The target is an archaeal acylphosphatase, a small enzyme that hydrolyses acyl phosphates. The binder, a nanobody, sits mainly against its C-terminal stretch, along with neighbouring strands and part of a helix. All structures here are computed, so read every effect on binding as a prediction rather than a measurement.

Target sequence: MKKAIRLFIQGTVQGIFFRQFIKEHAEKNKVAGFLRNLEDGRVEIFLEGNTENVDAMAAVCRRGPSHSNIRNVEEKPERLQDFKEFKIFNF

Starting nanobody: EVQLLESGGGEVQPGGSLRLSCAASGFTISSYVMSWYRQAPGKQREWVSTITKGGGTIYAESVKGRFTISRDNAKNTLYLQMSSLRAEDTAVYYCAKVELNPYNSFYDVSSWGQGTLVTVKP

Structure prediction before any mutation:
């Protein structure tokens, strides 16, 4: 009853407010994983946890915070990695 | 003093395999996020793979399915097993220690190795 997914989000998504919004909601939804900015302007988000929590968090990611411009969201299934928390990486 | 020493680079034919090693000293490798990066001539350094403290692994799309990051905590050593190598994998490969930067709250590289060259001959 756990799942993992990876999202790739196009839009105005690389700012501090977007990252803080995602991290805060991942913690509230008890979802582990990571966020990182991609060089092409997208963000990559890995989500792992209970299926219901991951689905709720994915909806949060698709909606984004106020004033975000989300143009596209690509979702891929992933294998569980046993992440213990949600981290923001600067790769 | 933190030191990261990469080894295992060399020349290989397309489709070949290599295992890179990164011997760490001055810190316990299992207590940190660890990464591999690479830099091809004339290109920016790019991320390749990461292993987290809990053992979760992350790969760049370009290497997923071909490369495997791992570590041996008893030897304090990080590994990158590379297979199905292609010409575009030619680069200097760097080991990196990653930790939380308290000033910006990102997990950033705090220490780099000197690199090991991998050349995939055409």
């Amino acid at each position: 009853m756990k799942k993992a997914i990876r999202l790739f989000i196009q839009g105005t998504v690389q700012g501090i407010f977007f990252r803080q919004f995602i991290k805060e909601h991942a913690e509230k939804n008890k979802v582990a994983g990571f966020l990182r900015n991609l060089e092409d302007g997208r963000v990559e988000i890995f989500l792992e946890g209970n299926t219901e929590n991951v689905d709720a968090m994915a909806a949060v990611c698709r909606r984004g915070p106020s004033h975000s411009n989300i143009r596209n969201v690509e979702e891929k299934p992933e294998r569980l990695q046993d992440f213990k928390e949600f981290k923001i990486f600067n790769f | 003093e933190v030191q990261l020493l990469e080894s295992g680079g060399g020349e290989v034919q397309p489709g070949g395999s290599l295992r890179l090693s990164c011997a760490a000293s001055g810190f316990t490798i299992s207590s940190y996020v660890m990464s591999w990066y690479r830099q091809a001539p004339g290109k920016q350094r790019e991320w390749v793979s990461t292993i987290t403290k809990g053992g979760g692994t992350i790969y760049a799309e370009s290497v997923k399915g071909r490369f495997t990051i791992s570590r041996d905590n008893a030897k304090n050593t990080l590994y990158l097993q590379m297979s199905s190598l292609r010409a575009e994998d030619t680069a200097v490969y760097y080991c990196a220690k990653v930790e939380l930067n308290p000033y910006n709250s990102f997990y950033d590289v705090s220490s780099w190795g000197q690199g090991t060259l991998v050349t995939v001959k055409p």

Numbering is sequential along each chain and follows no antibody scheme.

## Step 1: T50L

The binder's T50, in CDR2, rests against target F91. With leucine there, predicted affinity is about the same, so the start remains the running best. L50 reaches target F89 as well as F91, and other contacts form, but binder I58 loses its hold on F89. The gains and loss may cancel.

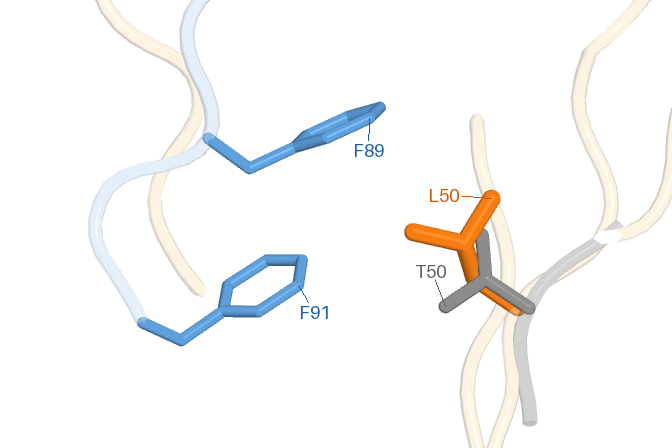
T50L beside target F89 and F91, with the old side chain gray, the new one orange and target residues blue. Here and below, any dashes link polar atoms that lie close in one sampled model; a bond that most other predictions lack is treated as absent in the text.

## Step 2: V33F

V33, in the binder's CDR1, only grazes target K87 and F89. Phenylalanine is predicted to weaken binding and is dropped. The variant has no reliable modelled placement, so crowding by the ring is only a guess.

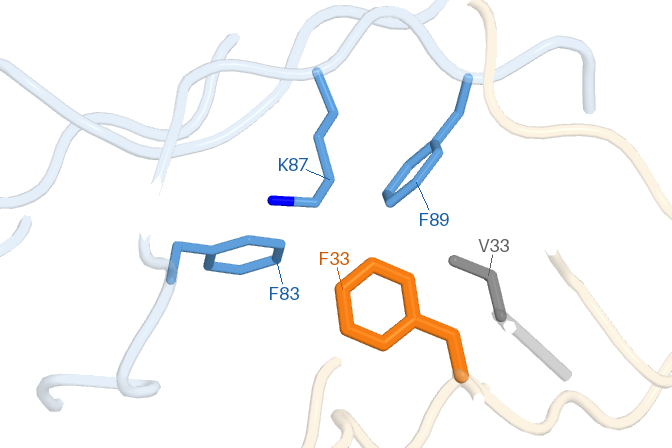
V33F with target F83, K87 and F89.

## Step 3: G56A

The binder's G56, in CDR2, makes faint contact with target Q81 and F83. With alanine the modelled interface improves, and this becomes the running best. A56 sits against both residues, although binder T57 loses its backbone hydrogen bond to Q81. The added methyl probably fills a small gap.

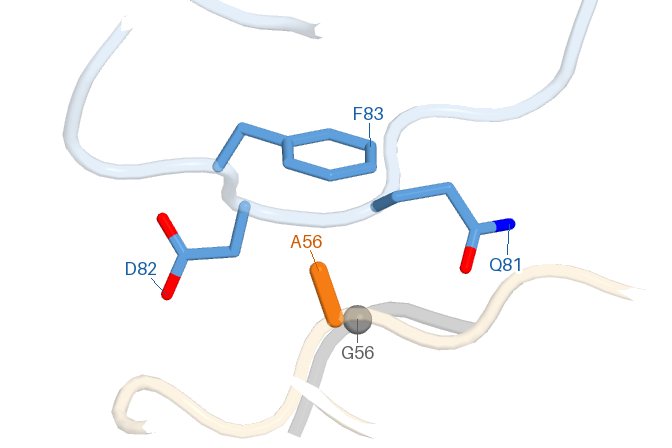
G56A with target Q81, D82 and F83.

## Step 4: S35M

Methionine replaces the binder's S35, a CDR1 residue that just brushes target F91. Predicted affinity is far lower, so serine stays. No dependable bound arrangement emerges; the long side chain may have nowhere to go.

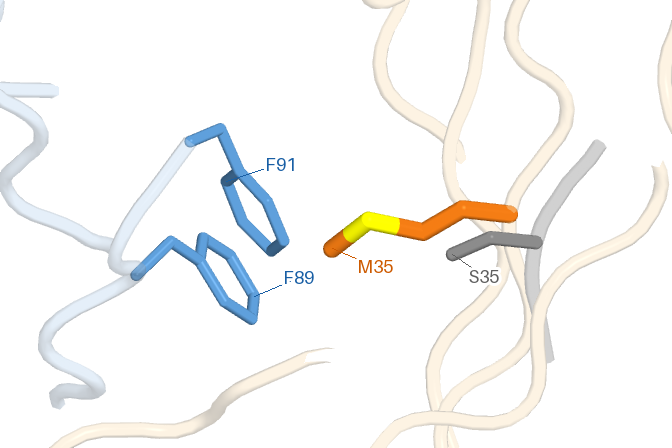
S35M near target F89 and F91.

## Step 5: G54Q

G54, in the binder's CDR2, lies just within reach of target K84. Glutamine is predicted to impair binding and is not kept. Q54 makes fuller contact with K84, so the contacts don't explain the result. Possibly the loop needs glycine's backbone freedom.

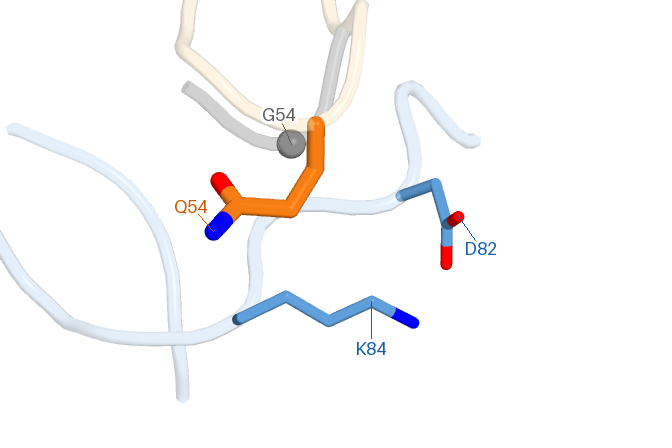
G54Q beside target D82 and K84.

## Step 6: I58N

The binder's I58, in CDR2, nestles among target F34, F83 and F89. With asparagine the design is predicted to bind much more weakly, and I58 stays. The variant cannot be placed with confidence. A polar amide is probably a poor substitute for hydrocarbon among aromatic rings, where it would shed water without finding good hydrogen-bond partners.

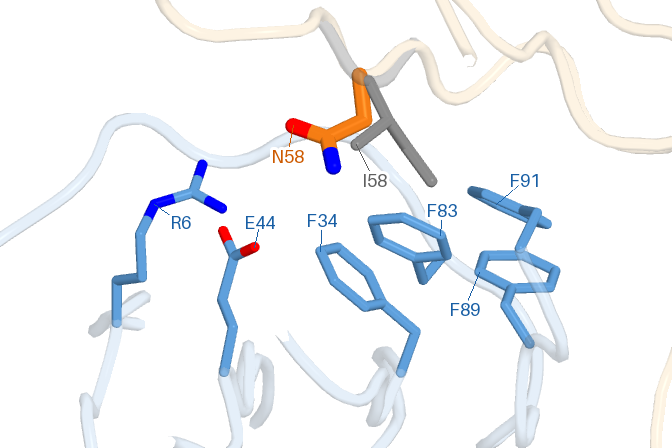
I58N among target R6, F34, E44, F83, F89 and F91.

## Step 7: D108G

D108, in the binder's CDR3, lies against target N90 and hydrogen-bonds to it. The modelled interface deteriorates sharply with glycine, and the change is discarded. The resulting geometry is uncertain, but removing the side chain likely costs that bond and may loosen the loop.

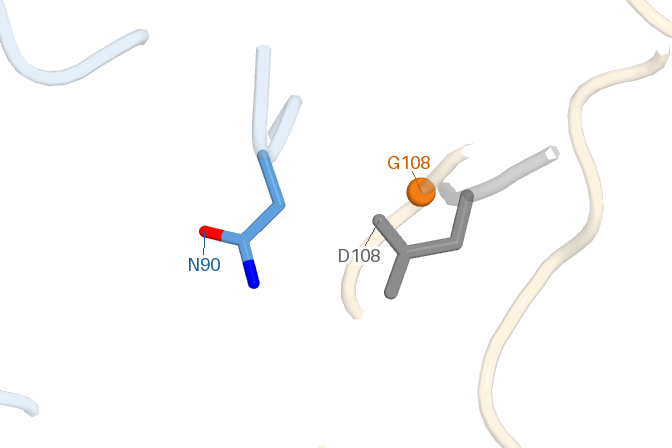
D108G next to target N90.

## Step 8: I58F

This change puts a ring in place of binder I58, which contacts target F34, F83 and F89. It is predicted to weaken binding greatly, leaving the running best as it was. No trustworthy placement results. Taken with I58N, this suggests the site selects for size and shape as well as hydrophobicity.

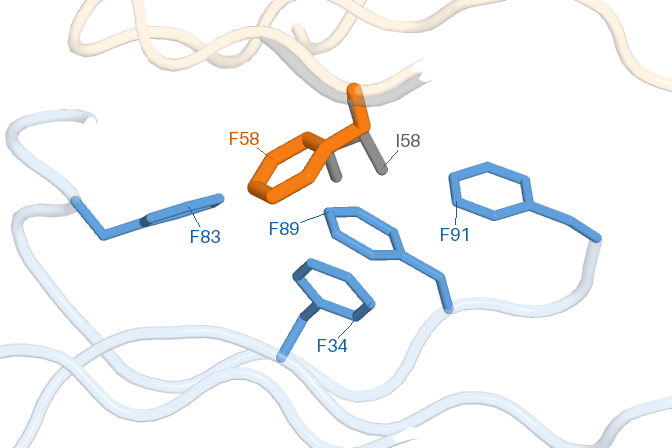
I58F laid onto the earlier design's pose, with target F34, F83, F89 and F91.

## Step 9: F106L

In the running best, F106 of CDR3 touches target R19, I88, F89 and N90. Leucine is predicted to strengthen binding and is carried forward alongside A56. L106 keeps all of those partners except F89. The contacts alone don't account for the gain, though a smaller side chain may fit with less strain.

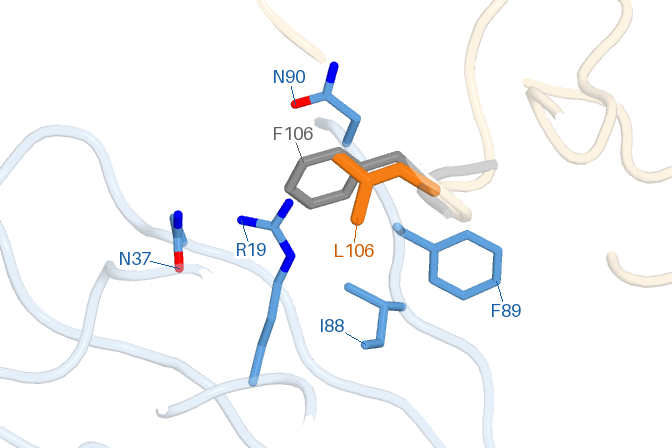
F106L with target R19, N37, I88, F89 and N90.

## Step 10: A56L and N104D

Binder A56 sits against target Q81 and F83, while N104 in CDR3 skims target R19. With both changes, predicted affinity is much lower, and neither is kept. The complex has no reliable arrangement to inspect. Leucine may overfill the space alanine occupies, but its effect cannot be separated from the aspartate's.

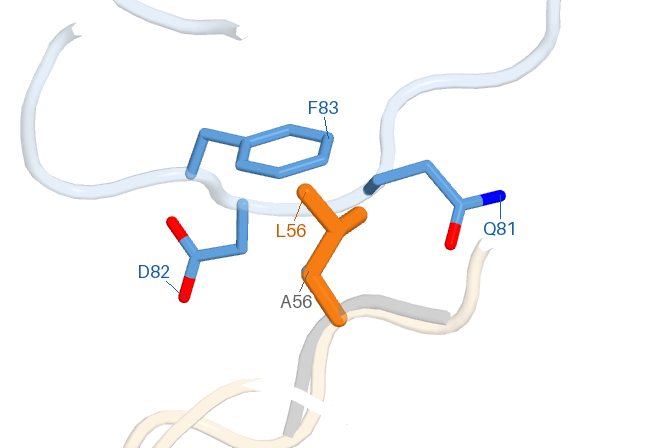
A56L laid onto the earlier design's pose, with target Q81, D82 and F83.

## Step 11: L106F and Y107F

Binder L106 touches target R19, I88 and N90. Its CDR3 neighbour Y107 lies against target K87 and F89 and forms backbone-to-backbone hydrogen bonds with I88 and N90. Making both phenylalanine is predicted to impair binding, so the running best stands. F107 preserves those contacts, and F106 regains target F89. Undoing step 9 could explain the loss, which leaves the value of the tyrosine hydroxyl unresolved.

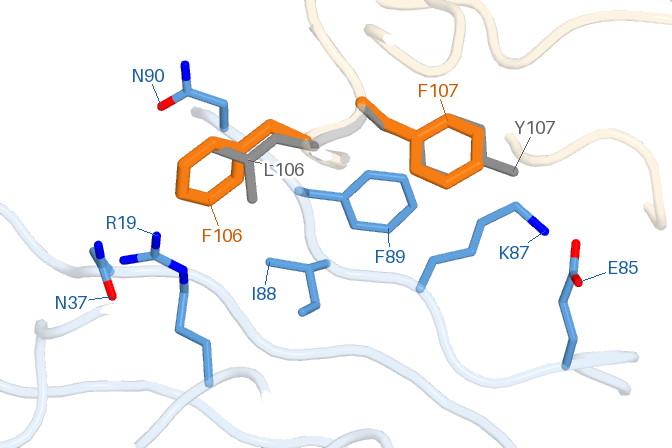
L106F and Y107F with target R19, N37, E85 and K87 through N90.

## Step 12: K53E and N104K

The binder's K53, in CDR2, has no consistent target partner, and its N104 only grazes target R19. The double variant is predicted to bind far more tightly and becomes the running best.

E53 forms a salt bridge with target K87, and K104 makes a backbone hydrogen bond with R19. Binder V33 now settles against target K87 and F89, while binder L106 loses R19. Swapping a positive charge for a negative one near a target lysine plausibly helps, but neither change is tried alone, so the credit belongs to the pair.

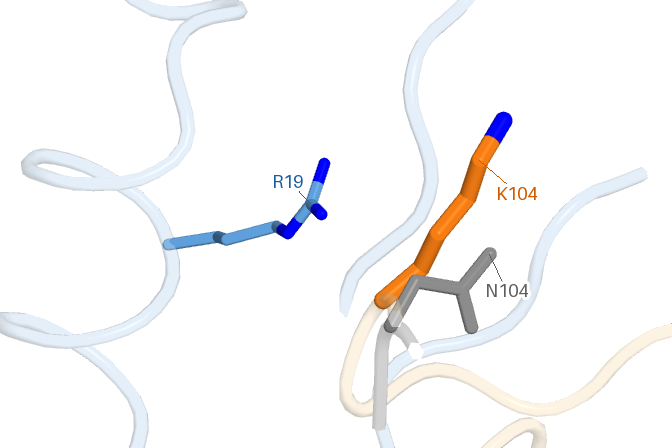
N104K beside target R19.

## Step 13: Y107V

Binder Y107 now hydrogen-bonds to target K87, besides contacting K87 and F89 and pairing with the backbone of I88 and N90. With valine the modelled interface deteriorates severely, so tyrosine stays. V107 retains only the I88 backbone bond and the F89 contact. Binder V33 also loses target F89, and binder D108 no longer rests against N90. The large ring probably helps seat this whole patch.

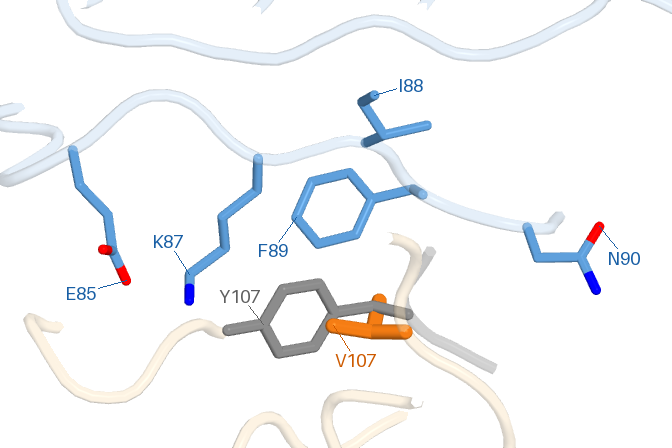
Y107V with target E85, K87, I88, F89 and N90.

## Step 14: L106D

At this point binder L106 contacts target I88 and N90. Aspartate leaves predicted affinity essentially unchanged, and leucine is retained. D106 keeps I88, gives up N90 and forms a salt bridge with target R19. The charge pair may offset the lost contact, suggesting that this position accepts more than one kind of chemistry.

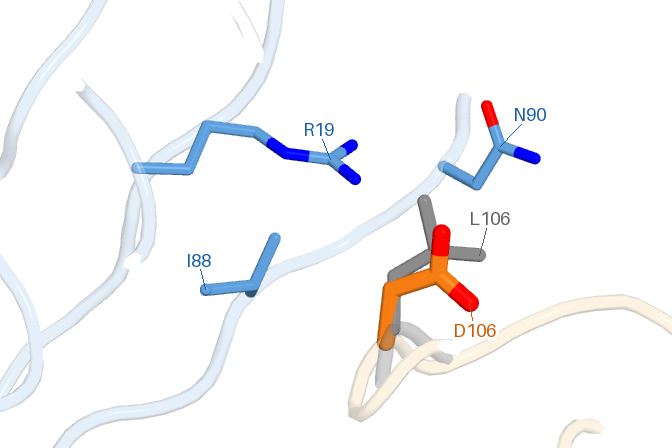
L106D with target R19, I88 and N90.

## Step 15: T50I

Binder T50 still rests against target F91. Predicted affinity is lower with isoleucine, so threonine stays. I50 touches target F89 and F91, just as leucine did, so these contacts don't explain the difference. Side-chain shape may matter, or the changes adopted since step 1 may have left less room.

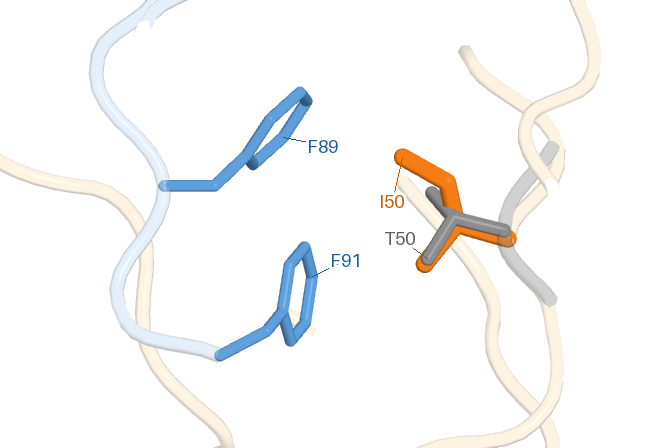
T50I beside target F89 and F91.

## Step 16: D108H

Histidine replaces binder D108, the hydrogen-bond partner of target N90. The change is predicted to weaken binding and is not adopted. H108 makes no lasting target contact, although binder T52 picks up target K87. As with glycine, losing the N90 interaction is the likely cost.

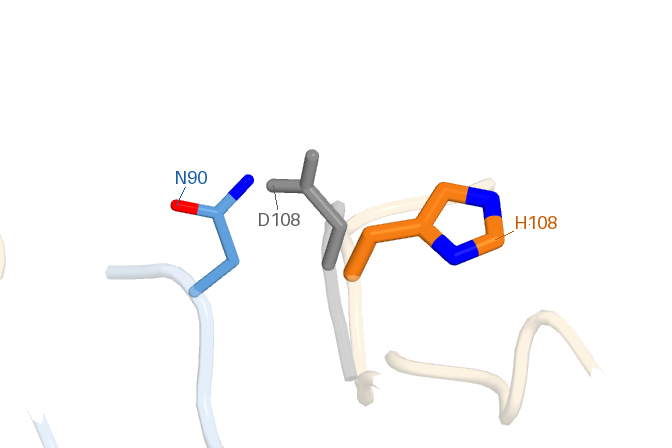
D108H next to target N90.

## The overall best and what the target wants

The best design is the one from step 12, carrying K53E, G56A, N104K and F106L. Its predicted affinity is far higher than the start's, and its interface is modelled with confidence.

Final sequence: EVQLLESGGGEVQPGGSLRLSCAASGFTISSYVMSWYRQAPGKQREWVSTITEGGATIYAESVKGRFTISRDNAKNTLYLQMSSLRAEDTAVYYCAKVELNPYKSLYDVSSWGQGTLVTVKP

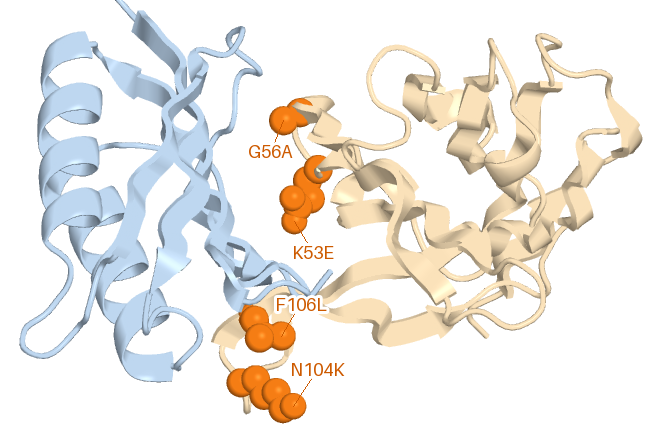
The whole final complex, with the target pale blue, the binder pale orange and side chains that differ from the start as orange spheres.

The predictions favor a binder built around isoleucine at 58 among target F34, F83 and F89, tyrosine at 107 along target K87 to N90, and aspartate at 108 bonded to N90. Binder W47 and T50 cover target F91, and the larger hydrophobic residues tried at 50 bring no predicted gain.

Around that core, they favor alanine at binder position 56 and leucine over phenylalanine at 106, where aspartate does about as well as leucine. Binder E53 and K104 are favored as a pair, facing target K87 and R19.

The models argue against added bulk at binder positions 33, 35 and 54, a polar or aromatic replacement at 58, a small side chain at 107, and giving up the hydrogen bond at 108. They also disfavor A56L combined with N104D.